Target, a bacterial HEPN domain-containing protein: MARSEQQNSARLFLRKAQEYLDSAEDNLVLERLTVAGGDAVHAGICAKDAFVTALSGTTGKAKDHSRAARELRDVLGSRAVAADAERCLRQLVSAKSEIEYGTGLMSEAKAETLVRRARTLVATAKDIVVLRR

Starting binder, an 84-residue minibinder: SPLEEARRLYEEMREVLRRLRERGDDEIARRARRLEKLLARLSVQLREAEGGFFDEEEAEKLLRMFRRLAAFVEELVEEEEAAR

A model of the two together, with the target as the first chain:
């Protein structure tokens, strides 16, 4: 993938991530907690795809989400945010299966936590993709 | 009461968001417009509650929704102030 196509793809992923985060926050306000949690998971994964694409030029290499957090840490390298971003992604990925296939409803506290983790990843993606940090 | 507090939050947020939409940069203004739409959705429920269609539990839930929205509005104010 050419470098200009990398940056275009990264910006598209970031745009999608922002839409999911906005939706997650709206649903948290409206007490649609399971949907808020699901939207937060999608926002975080899209944000990760945005900055991984911007930094490495590859998307979808880690088909297994459990390996995605390690690849995220490797791509971020020595950045101060690397450890926190990895933790945020691990928390979002671990929630994904329960949200999609579990029978329980999302608690308010869990939904708030997932939204905060997604917000952290979207902020990281903006720093890397838009601010070129 | 829950409805009196929710009405107070509505009035405060409406004015704050209008100012952010008008004086914020493009990104701040975009986010202010999104929050204005959500506030408008909640205001419909507030009018219904004030008309007597909500019991106490429903009124308290509505107040929680206004308080969560207020927290997001405050975050936006802080970001706008930091961007100046």
């Amino acid at each position: 993938m050419a470098r200009s196509e990398q940056q275009n793809s990264a910006r598209l992923f970031l745009r999608k991530a922002q839409e999911y985060l906005d939706s997650a926050e709206d649903n948290l306000v409206l007490e649609r907690l399971t949907v808020a949690g699901g939207d937060a998971v999608h926002a975080g994964i899209c944000a990760k795809d945005a900055f991984v694409t911007a930094l490495s030029g590859t998307t979808g290499k880690a088909k297994d989400h459990s390996r995605a957090a390690r690849e995220l840490r490797d791509v971020l390298g020595s950045r101060a945010v690397a450890a926190d971003a990895e933790r945020c992604l691990r928390q979002l990925v671990s929630a994904k299966s329960e949200i999609e296939y579990g029978t329980g409803l999302m608690s308010e506290a869990k939904a708030e936590t997932l939204v905060r983790r997604a917000r952290t990843l979207v902020a990281t993606a903006k720093d890397i993709v838009v601010l070129r940090r | 009461s829950p409805l009196e507090e929710a009405r107070r939050l509505y009035e405060e947020m409406r004015e704050v968001l209008r100012r952010l939409r008008e004086r914020g940069d493009d990104e701040i203004a975009r986010r202010a417009r999104r929050l204005e739409k959500l506030l408008a959705r909640l205001s419909v429920q507030l009018r219904e509650a004030e008309g007597g269609f909500f019991d106490e539990e429903e009124a308290e839930k509505l107040l929680r929704m206004f308080r969560r929205l207020a927290a997001f509005v405050e975050e936006l104010v802080e970001e706008e102030e930091a961007a100046r």

All structures and binding effects here are predicted rather than measured, and may be mistaken.

## Variant 1

Is predicted binding preserved, improved or reduced by p.Leu42Ile/p.Arg64Gln/p.Met65Tyr?

Result: Greatly reduced, in the prediction. In the starting binder, which is the first template, Leu42 (helix 2) grazes target Val29 and Leu30. On helix 3, Met65 rests against the same pair and Arg64 forms a salt bridge with target Glu31. The variant cannot be placed reliably. Lost charge or crowding could be responsible, but no mutation can be singled out.

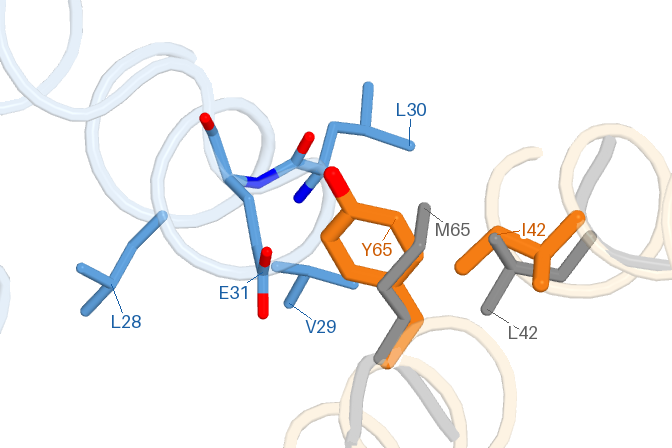
p.Met65Tyr and p.Leu42Ile laid onto the template's pose by target Val29, Leu30 and Glu31, with old side chains gray, new ones orange and target residues blue. The close-ups each come from a single predicted structure, whose polar contacts are dashed; some don't hold up in repeat predictions, and the text doesn't count them.

## Variant 2

If p.Arg41Lys were the only difference from the template, would predicted binding remain the same?

Result: Yes, it is expected to stay about the same. Binder Arg41, on helix 2, lies near the like-charged target Arg32. Lysine keeps the positive charge and makes no lasting contact, so it seems to offer nothing new. The template keeps arginine.

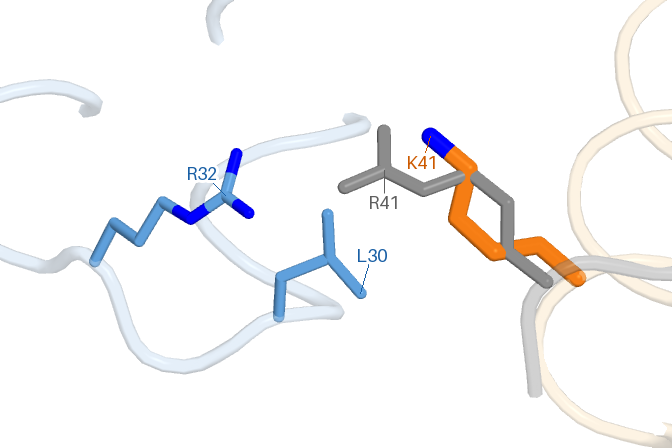
p.Arg41Lys with target Leu30 and Arg32.

## Variant 3

What is the predicted consequence of p.Arg34Tyr for target engagement?

Result: Probably far weaker engagement. Binder Arg34, on helix 2, forms salt bridges with an acidic cluster of target Asp22, Glu25 and Asp26. With tyrosine, no dependable binding mode emerges. A bulky, neutral ring is likely a poor partner for these carboxylates, and the mutation is dropped.

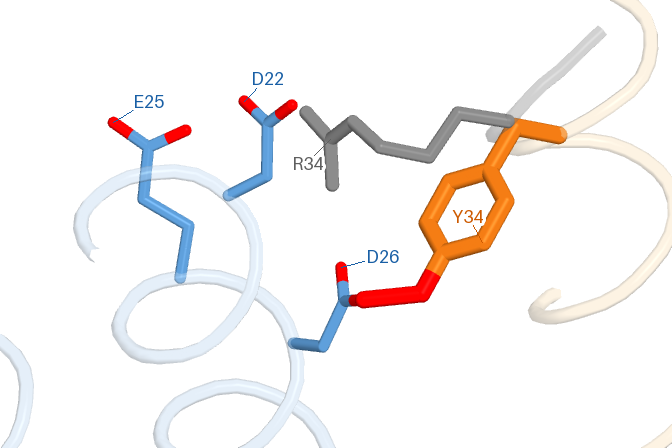
p.Arg34Tyr with target Asp22, Glu25 and Asp26.

## Variant 4

Is p.Arg34Glu/p.Leu38Phe/p.Lys61Leu predicted to strengthen or weaken binding?

Result: Predicted to weaken it greatly. Binder Leu38 (helix 2) normally sits against target Asp26, Val29 and Leu30, and Lys61 (helix 3) against target Glu31. The variant's placement is uncertain. Glutamate at 34 would face an acidic cluster, so repulsion is plausible, though either other mutation may contribute.

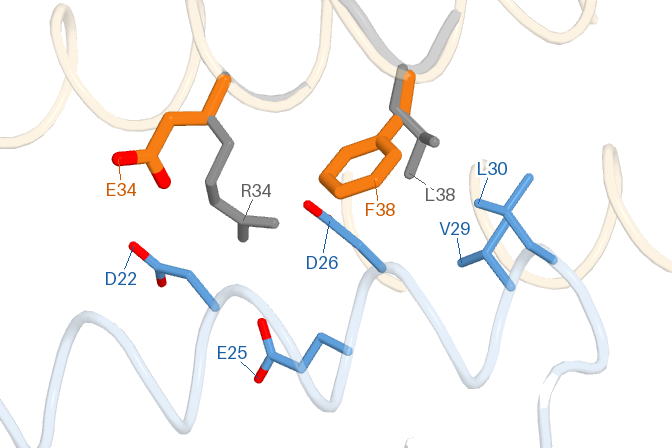
p.Arg34Glu and p.Leu38Phe laid onto the template's pose by target Asp22, Glu25, Asp26, Val29 and Leu30.

## Variant 5

How does p.Met65Gln/p.Glu75Phe compare with the template?

Result: It probably outperforms the template, and replaces it. Binder Gln65 still touches target Val29, now hydrogen-bonding to its backbone, and contacts Glu31 in place of Leu30. Further along helix 3, Glu75 only skims target Arg119, whereas Phe75 lies against it, as aromatic rings often do with arginine.

Binder Arg31 also reaches target Gln18, while binder Arg64 and Glu79 gain salt bridges to target Glu108 and Lys126, respectively. Either mutation, or both, may supply the benefit.

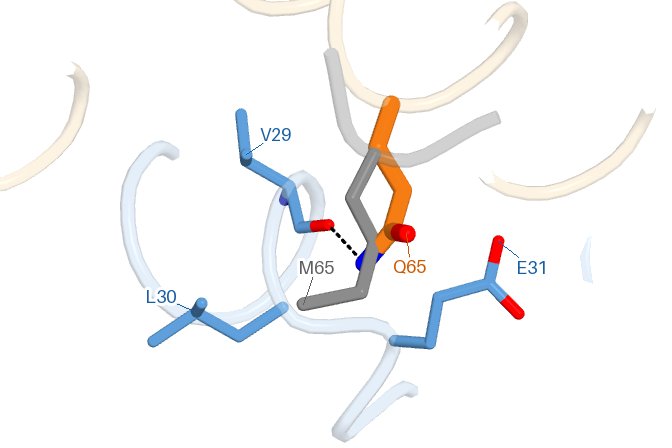
p.Met65Gln with target Val29, Leu30 and Glu31.

## Variant 6

Is any binding penalty predicted from p.Arg34His/p.Phe72Tyr/p.Glu79Trp?

Result: Yes, a large predicted penalty. The mutations remove the salt bridges of binder Arg34 and Glu79, and add a hydroxyl to Phe72, which lies on helix 3 against target Glu25 and Val29. Histidine is mostly neutral and tryptophan uncharged, so neither is likely to restore the charge pairing. With no trustworthy model of the complex, the causes remain entangled.

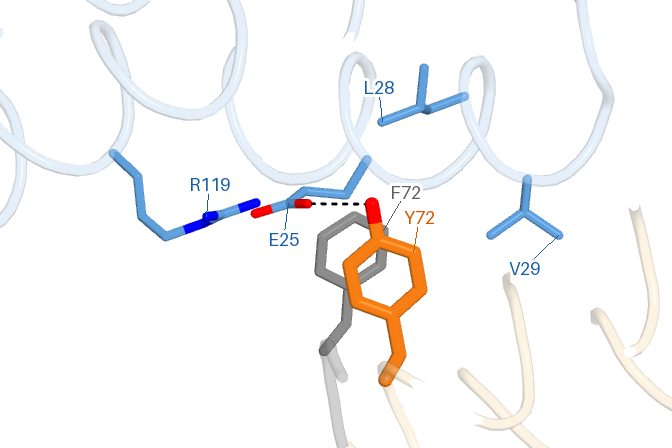
p.Phe72Tyr with target Glu25, Leu28, Val29 and Arg119.

## Variant 7

Does p.Leu38Gln/p.Phe75Tyr preserve, improve or reduce predicted binding?

Result: It is predicted to reduce it. Binder Gln38 keeps leucine's contact with target Asp26 but loses Val29 and Leu30, and binder Arg41 also loses Leu30. Binder Tyr75 still meets target Arg119, and Phe72 gains target Leu28. The lost hydrophobic contact at 38 looks the likelier cause, although it is not tested alone.

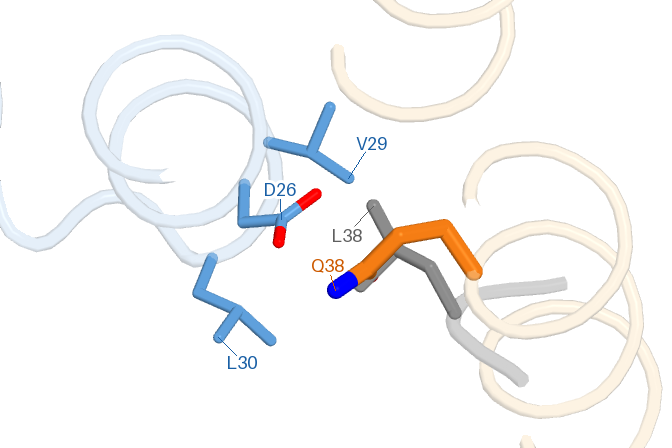
p.Leu38Gln with target Asp26, Val29 and Leu30.

## Variant 8

With p.Leu42Ser/p.Leu69Glu as the only differences, would predicted binding stay the same?

Result: No, it is expected to decrease. In the template, binder Leu42 and Leu69 (helix 3) both contact target Val29. The variant adopts a different pose, in which Ser42 has no stable partner and Glu69 forms a salt bridge with target Lys126. Polar replacements apparently fail to hold the binder around Val29, and the new bridge does not compensate.

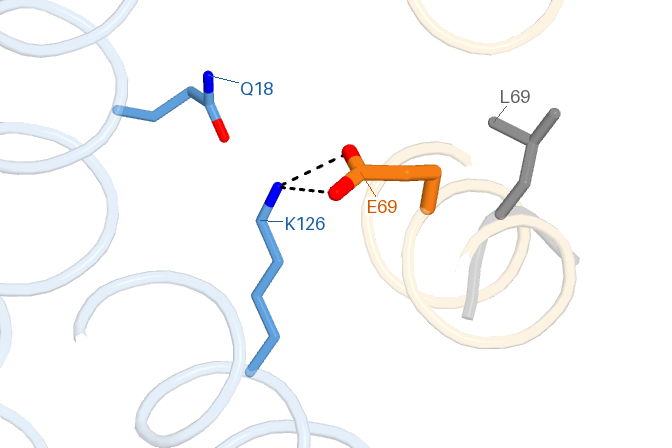
p.Leu69Glu, with the old binder laid onto the new pose, by target Gln18 and Lys126.

## Variant 9

What should p.Arg31Lys/p.Arg34Gln/p.Arg68Thr do to target engagement?

Result: Engagement is probably much weaker. On binder helix 2, Lys31 bridges to target Asp22 and Glu25, where Arg31 touches Gln18. Gln34 hydrogen-bonds to target Asp22 and Asp26 but cannot form salt bridges. On helix 3, Thr68 touches target Val29, giving up arginine's contact with Leu28 and its bridges to Glu31, Glu108 and Glu112.

The bridge to target Lys126 also passes from binder Glu79 to Glu27. This variant alone cannot show which change matters.

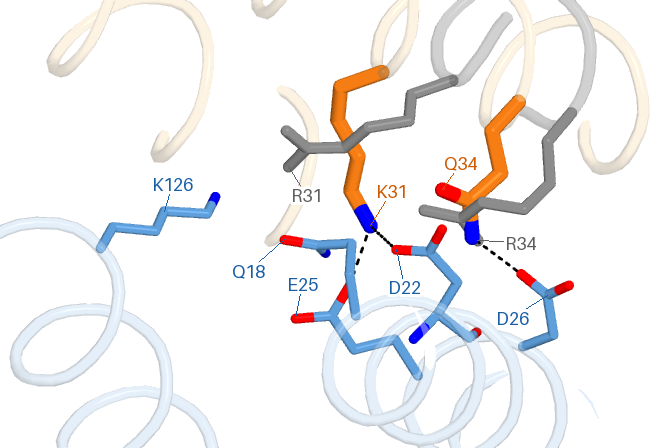
p.Arg34Gln and p.Arg31Lys with target Gln18, Asp22, Glu25, Asp26 and Lys126.

## Variant 10

Is p.Glu27Lys/p.Arg41Gln/p.Phe72Met expected to strengthen or weaken binding?

Result: Expected to weaken it sharply. Binder Met72 only brushes the surface around target Glu25 and Val29 that phenylalanine covers. Binder Lys27 loses a faint contact with target Gln18, while Gln41 keeps target Leu30. Binder Arg31 also leaves target Gln18, and Arg34 loses its bridge to target Asp22. Losing the broad ring at 72 may matter, but it is not isolated.

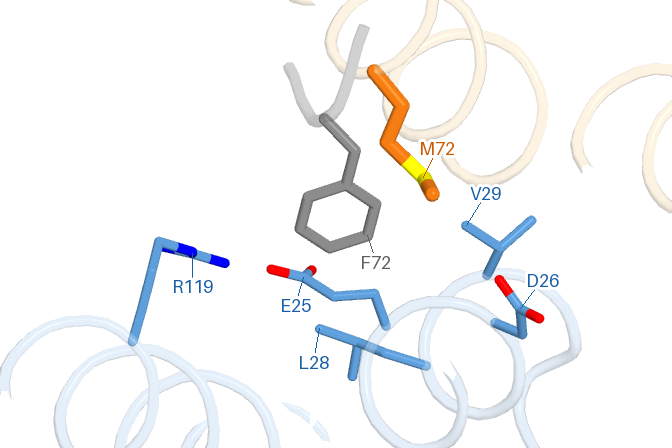
p.Phe72Met with target Glu25, Asp26, Leu28, Val29 and Arg119.

## Variant 11

How does p.Arg23Asn/p.Arg34Gln/p.Asp55Asn measure up against the template?

Result: It probably does better, and becomes the template. Binder positions 23 (helix 1) and 55 (a loop) have no persistent target contact before or after. Gln34 merely grazes target Asp22, and binder Arg68 loses target Leu28. However, binder Arg31 leaves target Gln18 and the like-charged Lys126 to form salt bridges with Asp22 and Glu25.

The acidic cluster thus seems to accept an arginine from either position, although no single mutation can be credited.

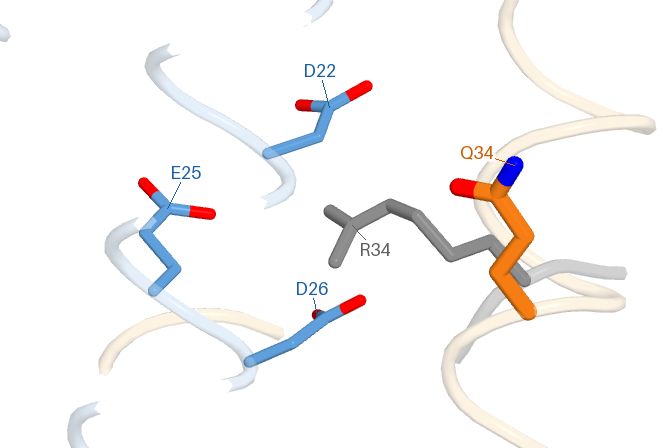
p.Arg34Gln with target Asp22, Glu25 and Asp26.

## Variant 12

Does p.Arg31Lys carry any predicted binding penalty?

Result: Yes, a heavy one is predicted. Binder Arg31 now bridges to target Asp22, Glu25 and Asp26 and hydrogen-bonds to the Asp22 backbone. Lysine retains only the Asp22 and Glu25 bridges. Binder Arg30 and Gln34 pick up contacts with Asp22, but Glu79 loses target Lys126.

Charge alone appears insufficient, since arginine's broad guanidinium can engage more partners than lysine's amine. This may also account for variant 9.

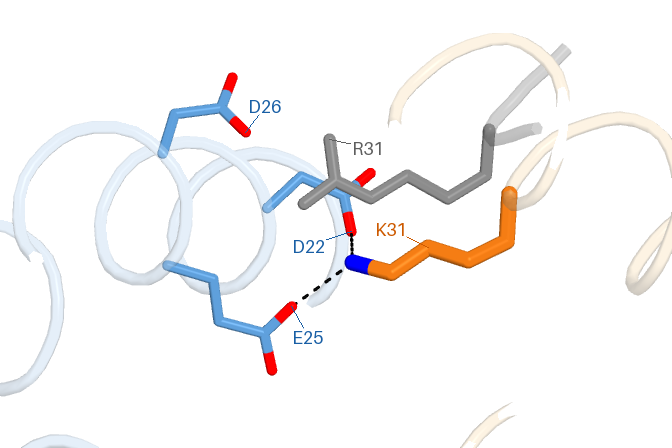
p.Arg31Lys with target Asp22, Glu25 and Asp26.

## Variant 13

Following p.Glu27Asp/p.Phe72Tyr, is predicted binding preserved, improved or reduced?

Result: Markedly reduced, as modelled. Binder Glu27 hardly reaches target Gln18, whereas Phe72 nestles against target Glu25, Leu28 and Val29. No convincing arrangement is found for the variant. Tyr72 also appears in variant 6, which suggests that this site has little tolerance for a hydroxyl, though other mutations accompany it both times.

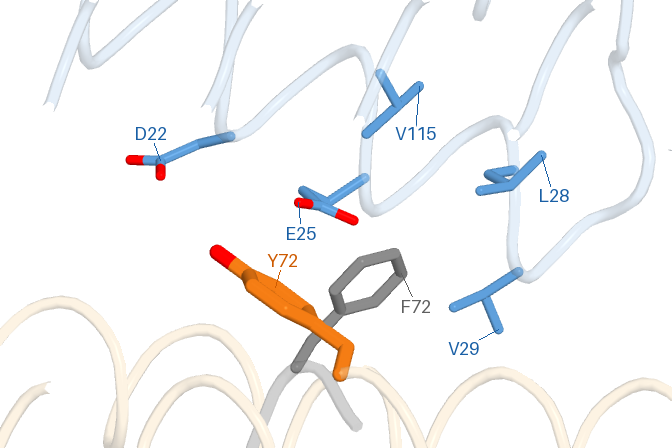
p.Phe72Tyr with target Asp22, Glu25, Leu28, Val29 and Val115.

## Variant 14

If only p.Arg68Thr/p.Ala71Met differed from the template, would predicted binding be unchanged?

Result: No, it is predicted to increase, and both mutations are carried forward. Binder Thr68 trades salt bridges with target Glu31 and Glu108 for contact with Leu28 and Val29. Met71, on helix 3, lightly touches target Glu112 and Arg116, where alanine has no consistent partner. Binder Arg30 also gains a bridge to target Asp22.

A compact side chain against the hydrophobic patch may be worth more than exposed salt bridges, but the two mutations are not separated.

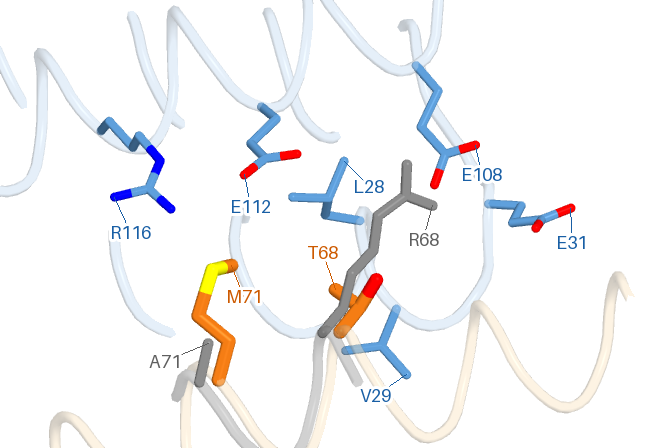
p.Arg68Thr and p.Ala71Met with target Leu28, Val29, Glu31, Glu108, Glu112 and Arg116.

## Variant 15

What consequence is predicted for target engagement with p.Leu35Thr/p.Leu69Ile?

Result: Probably a steep drop in engagement. Binder Leu35 (helix 2) just reaches target Asp26, and Leu69 rests on target Val29. The variant's position on the target is unresolved. Both replacements branch at the beta carbon, which could disturb the helices or their fit together; the contacts alone do not explain the drop.

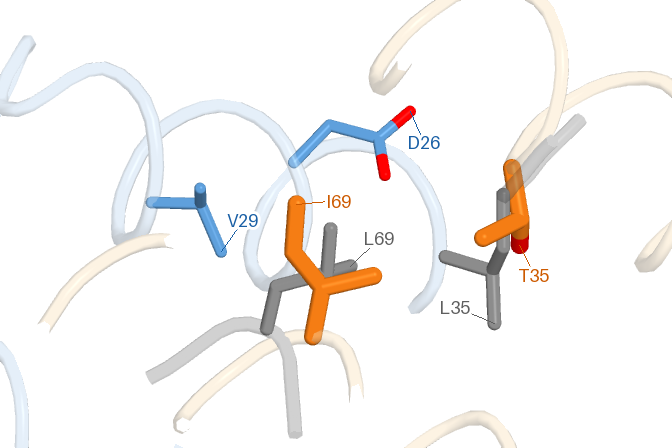
p.Leu69Ile and p.Leu35Thr with target Asp26 and Val29.

## Variant 16

Should p.Arg31Tyr/p.Leu35Val strengthen or weaken binding, by prediction?

Result: It is predicted to weaken it severely, leaving no reliable model of the complex. Tyrosine cannot reproduce the salt bridges from binder Arg31 to the target's acidic cluster, a plausible cause given variant 12. Val35 again puts a shorter, branched residue near target Asp26 and may add to the loss.

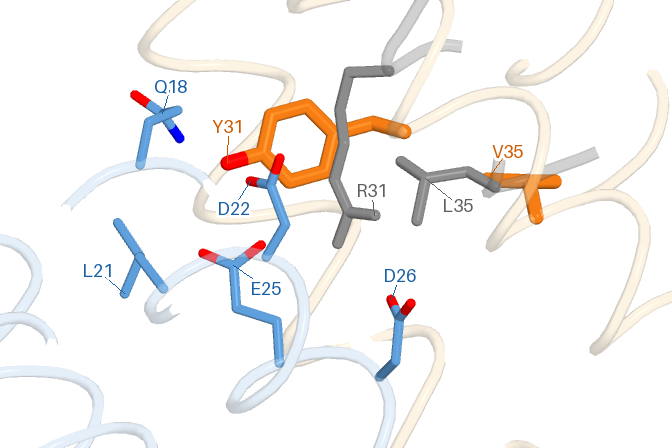
p.Arg31Tyr and p.Leu35Val laid onto the template's pose by target Gln18, Leu21, Asp22, Glu25 and Asp26.

## Variant 17

How does p.Arg41Ile fare against the template?

Result: It probably outperforms the template and is kept. Binder Arg41 touches target Leu30 but sits near the positive Arg32, while isoleucine makes no sustained target contact. Removing the charge may relieve repulsion, which would fit the lack of change with lysine. Gln41 is also neutral, but its two companion mutations in variant 10 could mask any benefit.

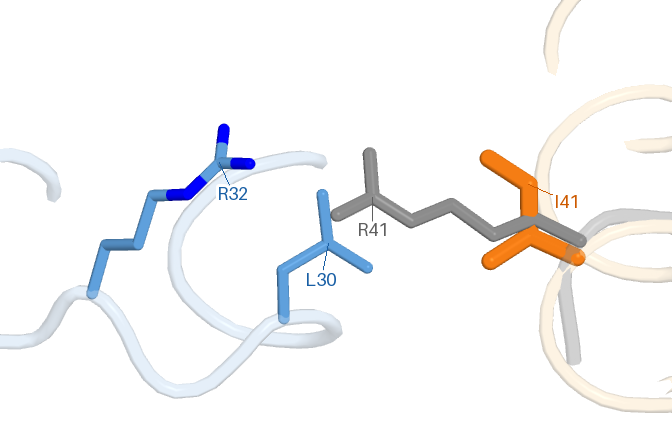
p.Arg41Ile with target Leu30 and Arg32.

## The final design

Variant 17 is the best overall, with a confidently modelled interface and far better predicted binding than the starting binder. It carries p.Arg23Asn/p.Arg34Gln/p.Arg41Ile/p.Asp55Asn/p.Met65Gln/p.Arg68Thr/p.Ala71Met/p.Glu75Phe.

Final sequence: SPLEEARRLYEEMREVLRRLRENGDDEIARRARQLEKLLAILSVQLREAEGGFFNEEEAEKLLRQFRTLAMFVEFLVEEEEAAR

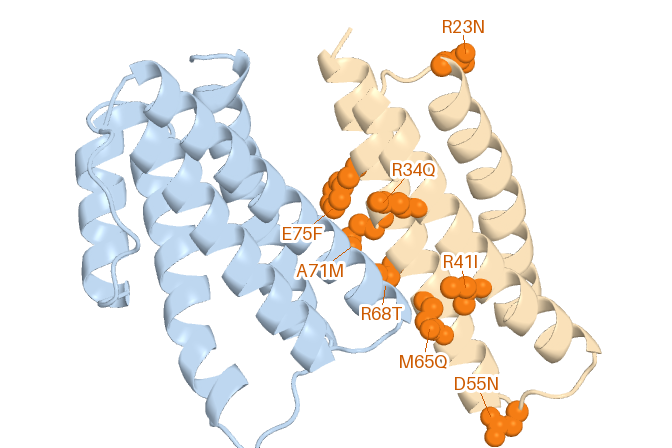
The final complex, with the target pale blue, the binder pale orange and side chains that differ from the start as orange spheres.

## What does this target want from a binder?

The predictions favor an arginine facing target Asp22, Glu25 and Asp26, supplied here by binder position 31, with glutamine acceptable at 34. They also favor close, largely nonpolar cover of target Leu28, Val29 and Leu30 by binder Leu38, Thr68, Leu69 and Phe72, the last reaching target Val115 as well.

Around this center, the favored design hydrogen-bonds Gln65 to the target Val29 backbone and lays Met71 on target Glu112 and Phe75 on target Arg119. Binder Lys61, Arg64 and Glu79 form salt bridges with target Glu31, Glu108 and Arg119, respectively.

Single mutations argue against lysine at binder position 31, tyrosine at 34 and, compared with isoleucine, a positive residue at 41. Less certainly, since they come in combinations, the predictions disfavor polar residues at 38, 42 and 69, beta-branched ones at 35 and 69, and tyrosine or methionine in place of Phe72.